The surface of ClpS covered by this nanobody had two parts: a largely polar loop, and an adjoining pair of helices bearing hydrophobic side chains. ClpS, here from Pseudomonadota, is the adapter protein of the ATP-dependent Clp protease. All structures and changes in binding described here were predicted by computation, and none was observed in an experiment.

Target sequence: MAKTLSRPLLQQQNANRVGPTRKPGLDLLEKDEVKAKRPSMWNIVFYNDDYTSMDFVVFALIGVFHRSTEDALALTLAVHTQGKGIAGTYPFEIAEQKQCEVLLMAKIEEHPLRVEIERV

Starting nanobody: QVKLEESGGGLVQAGRSLRLSCAASEHLFSTSLLGWFRQAPGKERESVAVISSSGDLTSYADSVKGRFTISRDNAKKTLYLQMNSLKPEDTAVYYCAAFLRLGRSGESWGQGTQVTVSS

Computed backbone of the complex, before any changes:
């Protein structure tokens, strides 16, 4: 079910993005069409909980998100102290893939880690 | 029962070294992310150094990189902080901490040991 959590890649963006020149009948809709040609970026967010081990999160950040050792430890501690943290930021399809990968790893290790993606 | 106990603090002249020790219970030592934290008067507690349960991964605050080294002795179930080139701004109460779980209910803290660096 994780594959269906997110919007199509072509639908997102910062308000100022531009794309192909198409004569518009609707101003706001044409800007959204232009923006749809740029990949939208999505944050992958980890939330803390009282059951997931700290080590699991560290190794997931290194293995799935390719964080350096120092970043992974610091981010894990930040998720712990602040309640949540951004594991990485990617285009929608990649963010969905990494979310699913982490959720599968967590299930195998019996961790109830909450991993969500949100549009930047 | 005391699960984490710091020792090795004291008064030391700037430029000198101290080594802090933290004795931990077997369970906390083998399963937790371990770290040293410090709190200076009037400031919030801050992370100094952390080490993974395997001992392979370490992270340091920028202010102590190159001067402090975190390490562990598995046989003695003891976490260490080697503090070299001490500065007056390193003056603080130093705490050993263990983090078993991602949530805050899994934290364990020692009582703290005072380190005072005179200029």
């Amino acid at each position: 079910m994780a594959k269906t959590l997110s919007r199509p890649l072509l639908q997102q963006q910062n308000a100022n993005r531009v794309g192909p020149t198409r004569k518009p009948g609707l101003d706001l809709l044409e800007k959204d069409e232009v923006k749809a040609k740029r990949p939208s970026m999505w944050n992958i967010v980890f939330y803390n909980d009282d059951y997931t081990s700290m080590d699991f999160v560290v190794f997931a950040l290194i293995g799935v998100f390719h964080r350096s050792t120092e970043d992974a430890l610091a981010l894990t501690l930040a998720v712990h102290t602040q309640g949540k943290g951004i594991a990485g930021t990617y285009p929608f399809e990649i963010a969905e893939q990494k979310q699913c990968e982490v959720l599968l790893m967590a299930k195998i290790e019996e961790h109830p880690l909450r991993v969500e993606i949100e549009r930047v | 029962q005391v699960k984490l106990e710091e020792s090795g603090g004291g008064l030391v002249q700037a430029g000198r070294s101290l080594r802090l020790s933290c004795a931990a219970s077997e369970h906390l030592f083998s399963t937790s992310l371990l770290g040293w934290f410090r709190q200076a008067p009037g400031k919030e507690r801050e992370s100094v150094a952390v080490i993974s349960s395997s001992g392979d991964l370490t992270s340091y605050a920028d202010s102590v990189k190159g001067r402090f080294t975190i390490s562990r002795d598995n046989a003695k179930k003891t976490l260490y902080l080697q503090m070299n080139s001490l500065k007056p701004e390193d003056t603080a109460v130093y705490y050993c901490a263990a983090f078993l779980r991602l949530g805050r209910s899994g934290e364990s803290w020692g009582q703290g040991t005072q380190v005072t660096v005179s200029s």

Residues are numbered sequentially along each chain, without an antibody numbering scheme. At the start, the binder's CDR3 ran along the target's Asn48 to Thr52 loop and reached its Met54, Val57, Val79 and His80. CDR1 touched target Met54, while CDR2 and the framework covered the helical face around target Leu73. Each mutant was made from the working design, the best so far, and compared with it.

## Mutant 1: two CDR3 positions

F99W with G103T made the modelled interaction much weaker. Binder Phe99 had rested against the target's Met54, Leu77 and His80, and binder Gly103 had formed a backbone hydrogen bond with target Asp49. The mutant could not be placed reliably on ClpS. Both replacements added bulk, so crowding at either site was plausible.

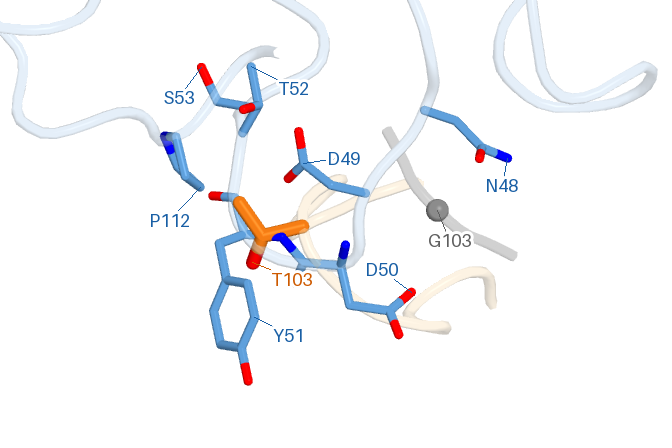
G103T, laid onto the earlier design's pose near target Asp49 and Asp50, with the old side chain gray, the new one orange and target residues blue. Throughout, dashed lines are the polar contacts of just the one model drawn; the text counts only contacts that most of the models share.

## Mutant 2: neighbours in CDR3

The modelled interaction weakened sharply with R104P and S105G. Binder Arg104 had lain against target His80 and Thr81, and binder Ser105 had hydrogen-bonded to target Asp50. No dependable binding arrangement emerged. Proline restricts the backbone and glycine loosens it, so the pair may have reshaped the loop as well as removing useful side chains.

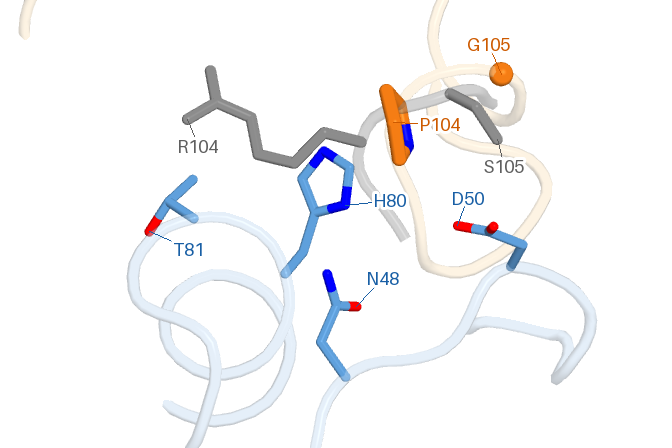
R104P and S105G with target Asp50, His80 and Thr81.

## Mutant 3: two leucines

Combining L57F in CDR2 with L102M in CDR3 gave a weaker modelled interaction. Phe57 kept the leucine's contacts with the target's Phe59, Ile62, Thr69 and Leu73. Met102 added target Met54 to its packing partners, but neither it nor binder Arg101 retained a backbone hydrogen bond to target His80, and binder Arg104 left target Thr81. These losses suggested that the trouble lay in CDR3.

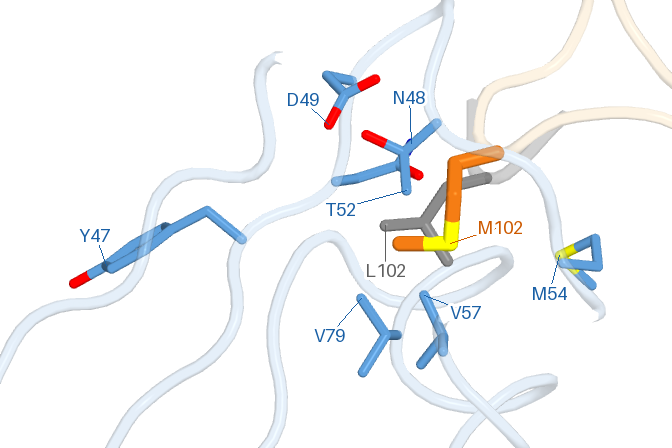
L102M among target Asn48, Thr52, Met54, Val57 and Val79.

## Mutant 4: lysines in CDR3

R101K and S105K together strengthened the modelled interaction. Like the arginine, Lys101 packed on target Asp50 and Tyr51 and hydrogen-bonded to the Tyr51 backbone and to His80. Lys105 replaced serine's hydrogen bond to target Asp50 with packing and a salt bridge. A further positive charge beside this acidic loop was the likeliest benefit, although neither mutation was tried alone. Both were carried into the working design.

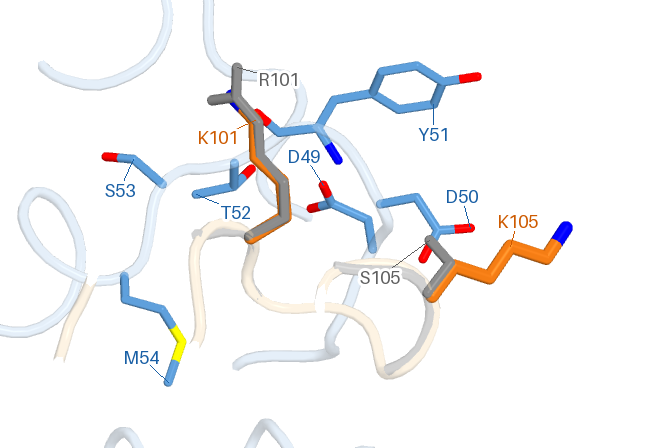
R101K and S105K beside target Asp49, Asp50 and Tyr51.

## Mutant 5: positions 101 and 102

With the reversion K101R and the mutation L102F, the modelled interaction got weaker. Arg101 made the same contacts as lysine. Phe102 kept the leucine's backbone hydrogen bonds and reached further, to the target's Phe46, Tyr47, Thr76 and Leu113 among others. The added contacts did not explain the decline, though the ring may have fitted this pocket only with strain.

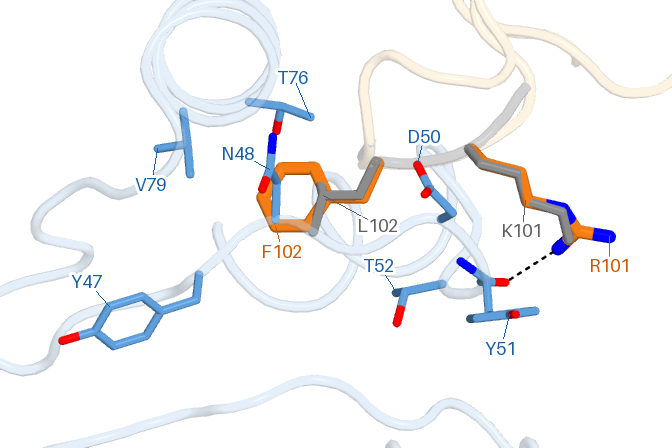
L102F and K101R near target Tyr47, Asp50, Tyr51, Thr76 and Val79.

## Mutant 6: a serine and a leucine

Pairing S53G in CDR2 with L102F weakened the modelled interaction greatly. Binder Ser53 had hydrogen-bonded to target Asp55, which glycine hardly reached. Phe102 lost the leucine's backbone bond to target His80, while binder Lys101 lost its bonds to target Tyr51 and His80 and its packing on Asp50. Polar anchoring thus appeared to suffer in both loops.

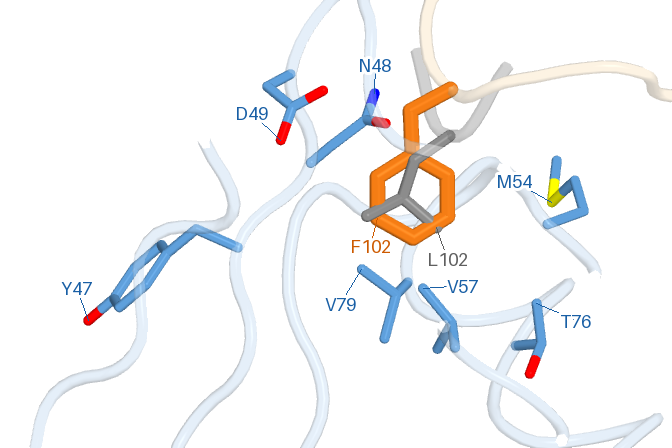
L102F among target Asn48, Asp49, Met54, Val57 and Val79.

## Mutant 7: positions 99 and 101

F99L and K101E left the modelled interaction far weaker. Leu99 still met target Met54 and His80 but no longer reached Leu77 as the phenylalanine had. Glu101 lost the hydrogen bond to the target's Tyr51 backbone, for which a carboxylate cannot act as donor. It also put negative charge against target Asp50, which probably repelled it.

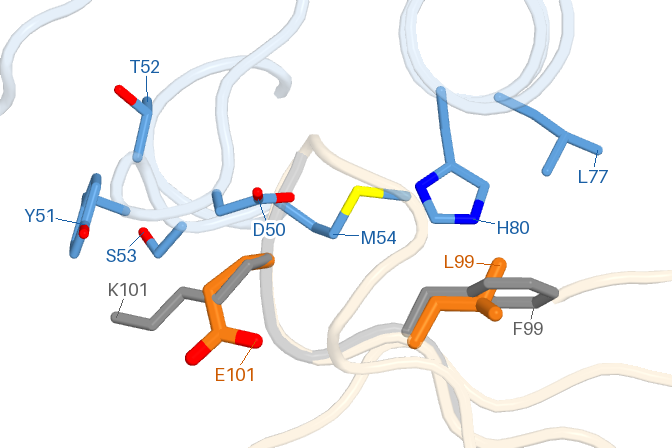
K101E and F99L with target Asp50, Tyr51, Met54, Leu77 and His80.

## Mutant 8: CDR1 and CDR2

A weaker modelled interaction followed L33M and S52Y. Binder Leu33 had packed only on target Met54, and methionine extended to Leu73 and Thr76. Binder Ser52 had merely grazed target Leu73, whereas tyrosine lay against it and against Asp55 and Val58. The contacts gave no clear reason for the loss, though covering the charged Asp55 with a ring may have been costly.

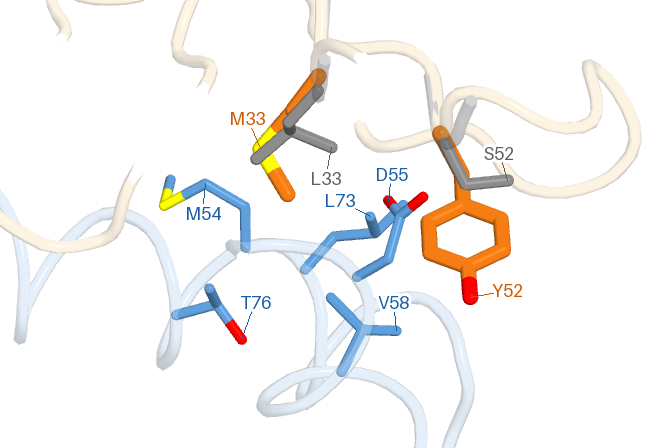
L33M and S52Y facing target Met54, Asp55, Val58, Leu73 and Thr76.

## Mutant 9: a threonine and an arginine

T58N and R104S also weakened the modelled interaction. Binder position 58, in CDR2, stayed on the fringe of the interface. Arg104 had packed on target His80 and Thr81 and hydrogen-bonded to the Thr81 backbone, whereas serine made only a backbone bond to target Asp50. Binder Lys101 lost its bond to target His80 too, suggesting that the long arginine had helped secure that side of CDR3.

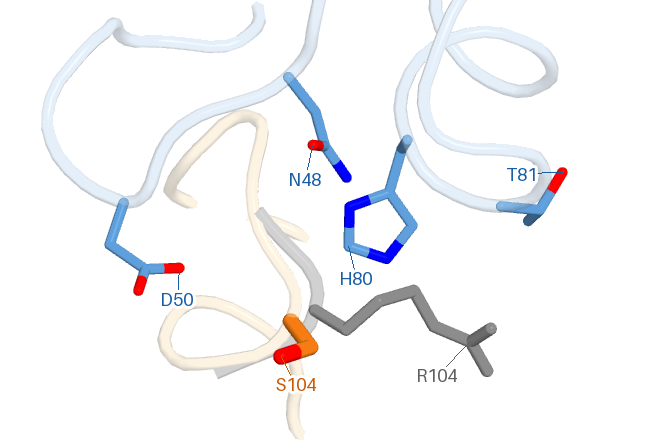
R104S near target Asp50, His80 and Thr81.

## Mutant 10: positions 33 and 102

Introducing L33I and L102W produced a far weaker modelled interaction, with no trustworthy placement of the binder. Leu33 had touched target Met54, and Leu102 had sat among the target's Asn48, Thr52, Val57 and Val79. Tryptophan may have been too large for that pocket, although the branching of Ile33 could have contributed.

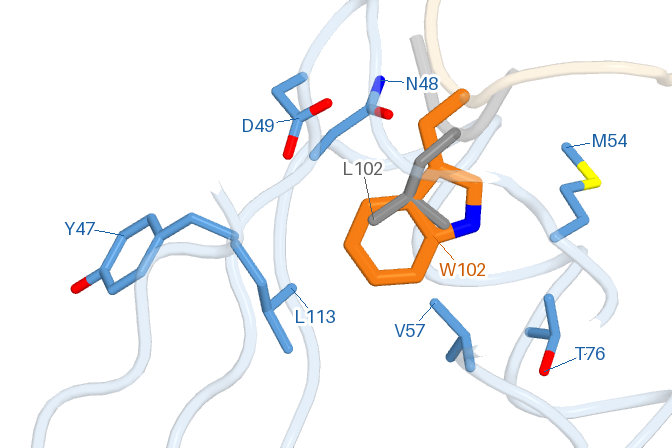
L102W with target Tyr47, Asn48, Met54, Val57 and Leu113.

## Mutant 11: hydroxyl side chains

The modelled interaction became much weaker under S53T and F99S, and the binder's position was left uncertain. Threonine kept a hydroxyl where Ser53 had bonded to target Asp55, but added a methyl group. Serine at binder position 99 removed the ring that had covered target Met54, Leu77 and His80, the more drastic change chemically and perhaps the more damaging.

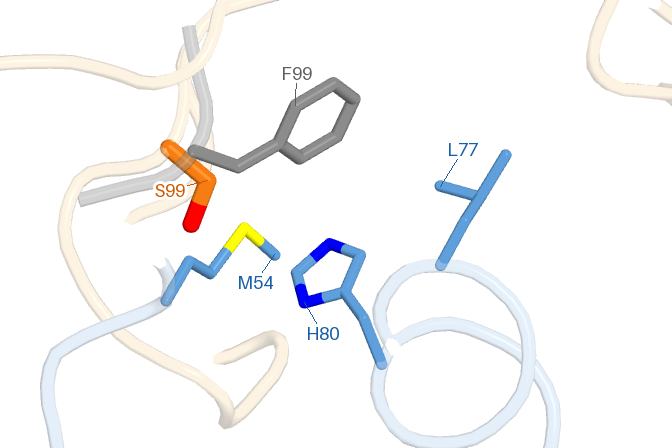
F99S opposite target Met54, Leu77 and His80.

## Mutant 12: positions 53 and 103

S53Y with G103H caused a steep fall in the modelled interaction. Rings replaced two small binder residues that had hydrogen-bonded to the target, Ser53 to Asp55 and Gly103 to Asp49. The prediction settled on no reliable complex, possibly because one or both of these close approaches had no room for a ring.

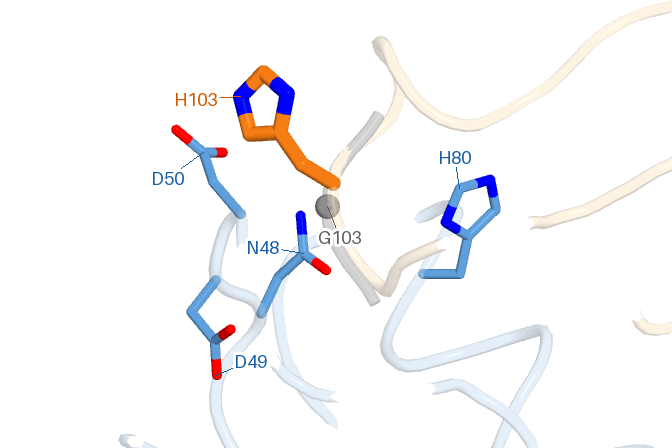
G103H beside target Asn48, Asp49, Asp50 and His80.

## Mutant 13: positions 59 and 102

After S59G and L102I, the modelled interaction was weaker. Binder Ser59 in CDR2 had packed on target Glu70 and Leu73 and hydrogen-bonded to the Glu70 backbone. Glycine gave up nearly all of this, and binder Leu57 also lost target Leu73. Ile102 retained the leucine's backbone bonds and touched more of the pocket, so the visible damage lay in CDR2, though the isoleucine could not be cleared.

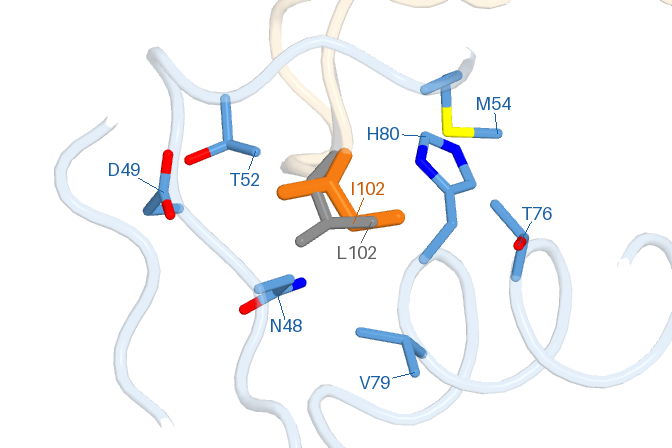
L102I among target Asn48, Thr52, Met54, Thr76, Val79 and His80.

## Mutant 14: positions 33 and 103

L33Y and G103L markedly weakened the modelled interaction and left no credible docked structure. Tyrosine enlarged the binder side chain facing target Met54, while leucine replaced the glycine bonded to target Asp49. Every mutant so far that gave position 103 a side chain had fared this way, which cast more suspicion on G103L.

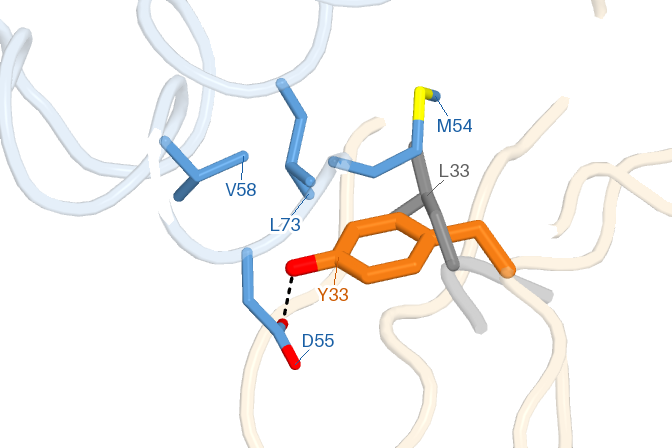
L33Y facing target Met54, Asp55, Val58 and Leu73.

## Mutant 15: a pair of phenylalanines

The modelled interaction grew stronger with L33F and L57F. Phe33 extended the leucine's contact with target Met54 to Val58 and Leu73. In the working design, binder Leu57 had packed only on target Thr69 and Leu73, and phenylalanine added Val58, Phe59 and Ile62. Fuller coverage of the hydrophobic helices apparently outweighed a lost backbone bond between binder Leu100 and target Met54. Both mutations were kept. The gain also fitted the idea that L102M had been the liability in mutant 3.

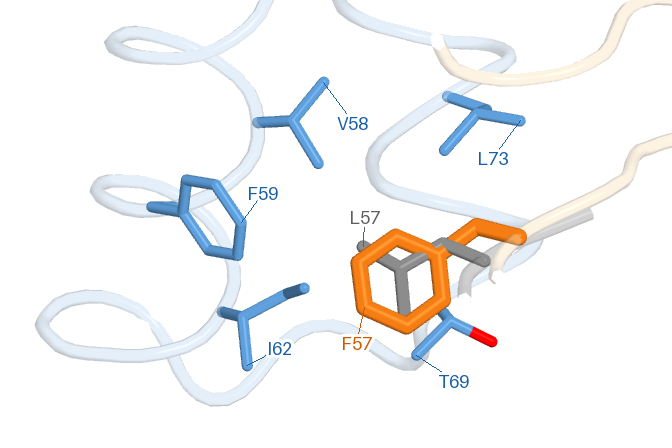
L57F against target Val58, Phe59, Ile62, Thr69 and Leu73.

## Mutant 16: positions 58 and 103

T58S and G103A made the modelled interaction far weaker, and the binding geometry could not be determined. Binder Thr58 had only brushed target Glu70 and Leu73, so the loss of Gly103 was the likelier cause. Even a methyl group may have been too much beside target Asp49, or the loop may have needed backbone angles that favor glycine.

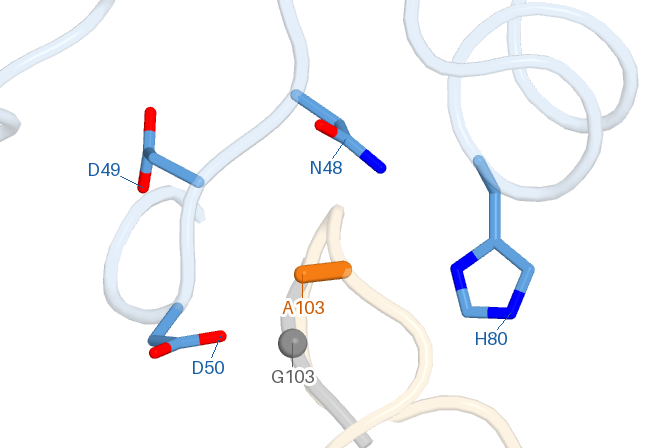
G103A near target Asn48, Asp49 and Asp50.

## Mutant 17: a pair of tyrosines

Together, V50Y and F99Y weakened the modelled interaction severely, yielding no convincing complex. Binder Val50 in CDR2 had packed on target Leu73, and Phe99 on target Met54, Leu77 and His80. The extra bulk at position 50, or a hydroxyl forced into the largely nonpolar surroundings of position 99, could each have been responsible.

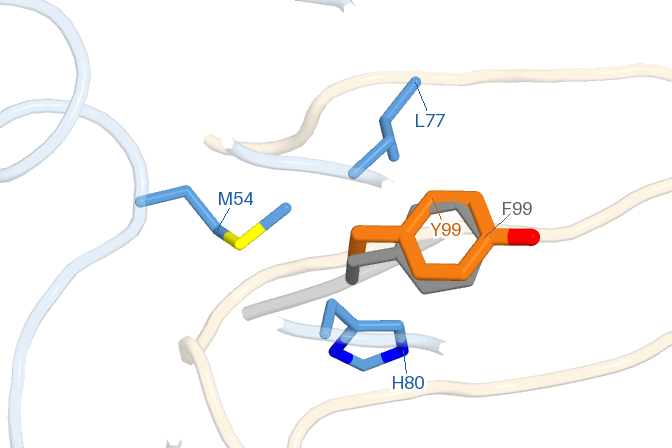
F99Y with target Met54, Leu77 and His80.

## Mutant 18: positions 33 and 101

The reversion F33L, combined with K101F, gave a much weaker modelled interaction. Leu33 kept target Met54 and Leu73 but lost Val58. Phe101 preserved the lysine's packing on target Asp50 and Tyr51 and its backbone bond to His80, and binder Arg104 gained a backbone bond to Asp50. Such modest contact changes hardly accounted for the drop, so losing positive charge beside the acidic loop may have mattered.

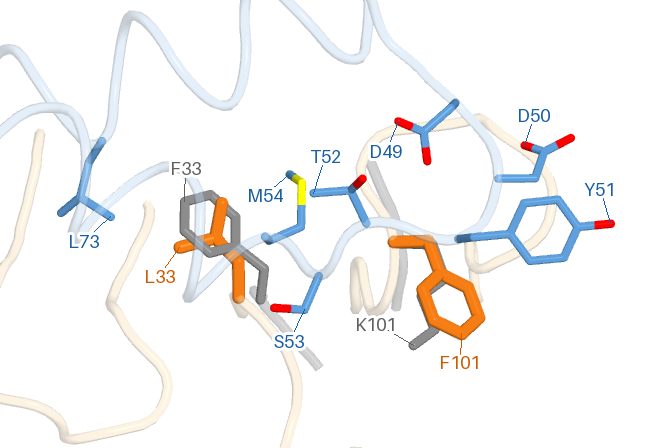
K101F and F33L with target Asp50, Tyr51, Met54 and Leu73.

## Mutant 19: positions 33 and 100

F33Y and L100W made the modelled interaction stronger, and both joined the working design. Tyr33 kept the phenylalanine's contacts, added target Leu77 and hydrogen-bonded to the target's Leu73 backbone. Trp100, like leucine, only skimmed target Ser53 and Met54. Elsewhere, binder Arg104 gained a backbone bond to target Asp50, and Phe57 lost target Val58. The contacts favored tyrosine as the explanation, without isolating it. Its fit here also pointed to G103L as the problem in mutant 14.

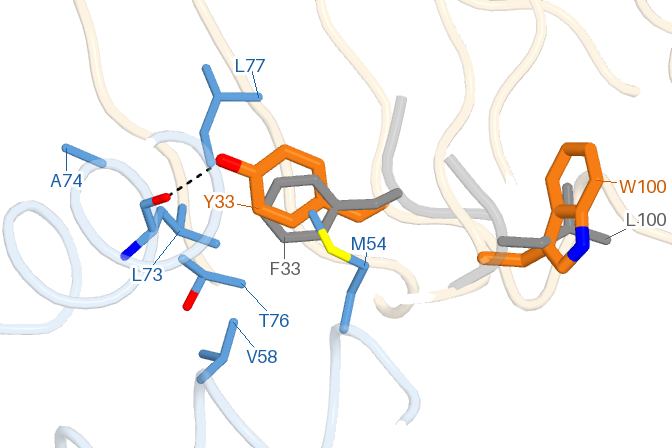
F33Y and L100W with target Met54, Val58, Leu73 and Leu77.

## The resulting design

Mutant 19 was the best design overall, carrying L33Y, L57F, L100W, R101K and S105K relative to the start. Its interface was predicted with confidence, and its modelled interaction was far stronger than the starting nanobody's.

Final sequence: QVKLEESGGGLVQAGRSLRLSCAASEHLFSTSYLGWFRQAPGKERESVAVISSSGDFTSYADSVKGRFTISRDNAKKTLYLQMNSLKPEDTAVYYCAAFWKLGRKGESWGQGTQVTVSS

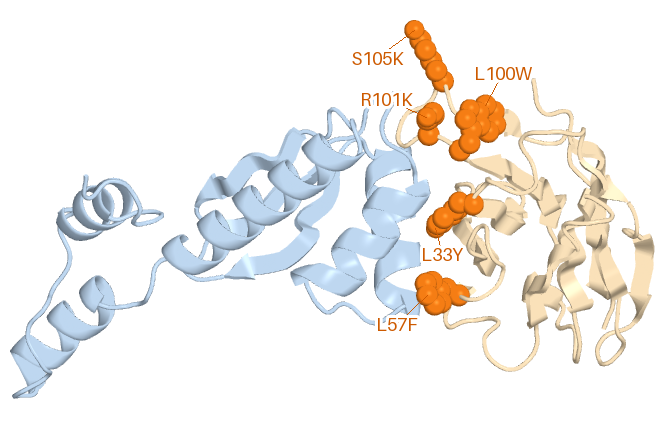
The whole final complex, with the target pale blue, the binder pale orange and side chains that differ from the start as orange spheres.

## What the predictions favor on ClpS

On the target's helices, the predictions favored aromatic coverage: binder Tyr33 across Met54, Val58, Leu73 and Leu77, Phe57 against Phe59, Ile62 and Leu73, and Phe99 over Met54, Leu77 and His80. Around these, binder Ser53 and Ser59 supplied hydrogen bonds to target Asp55 and Glu70. The framework's Lys65 paired with target Glu70, though it was never varied.

Along the target's acidic loop, they favored a positively charged CDR3, with lysines at 101 and 105 beside Asp50 and Arg104 reaching Thr81. The salt bridge first made by Lys105 was absent from the final model, so general charge complementarity may have mattered more than that one pair. Leucine remained the preferred residue at binder position 102, in the pocket by target Val57 and Val79, with glycine at 103 against target Asp49.

The changes to avoid were any side chain at binder position 103, an acidic or aromatic residue at 101, and the replacements tried for Ser53, Ser59, Phe99, Leu102 and Arg104. Since mutations always came in pairs, each of these preferences is an inference. Extra contacts alone did not ensure stronger predicted binding, and the favored designs added helix coverage while keeping CDR3 hydrogen-bonded to the target's loop and His80.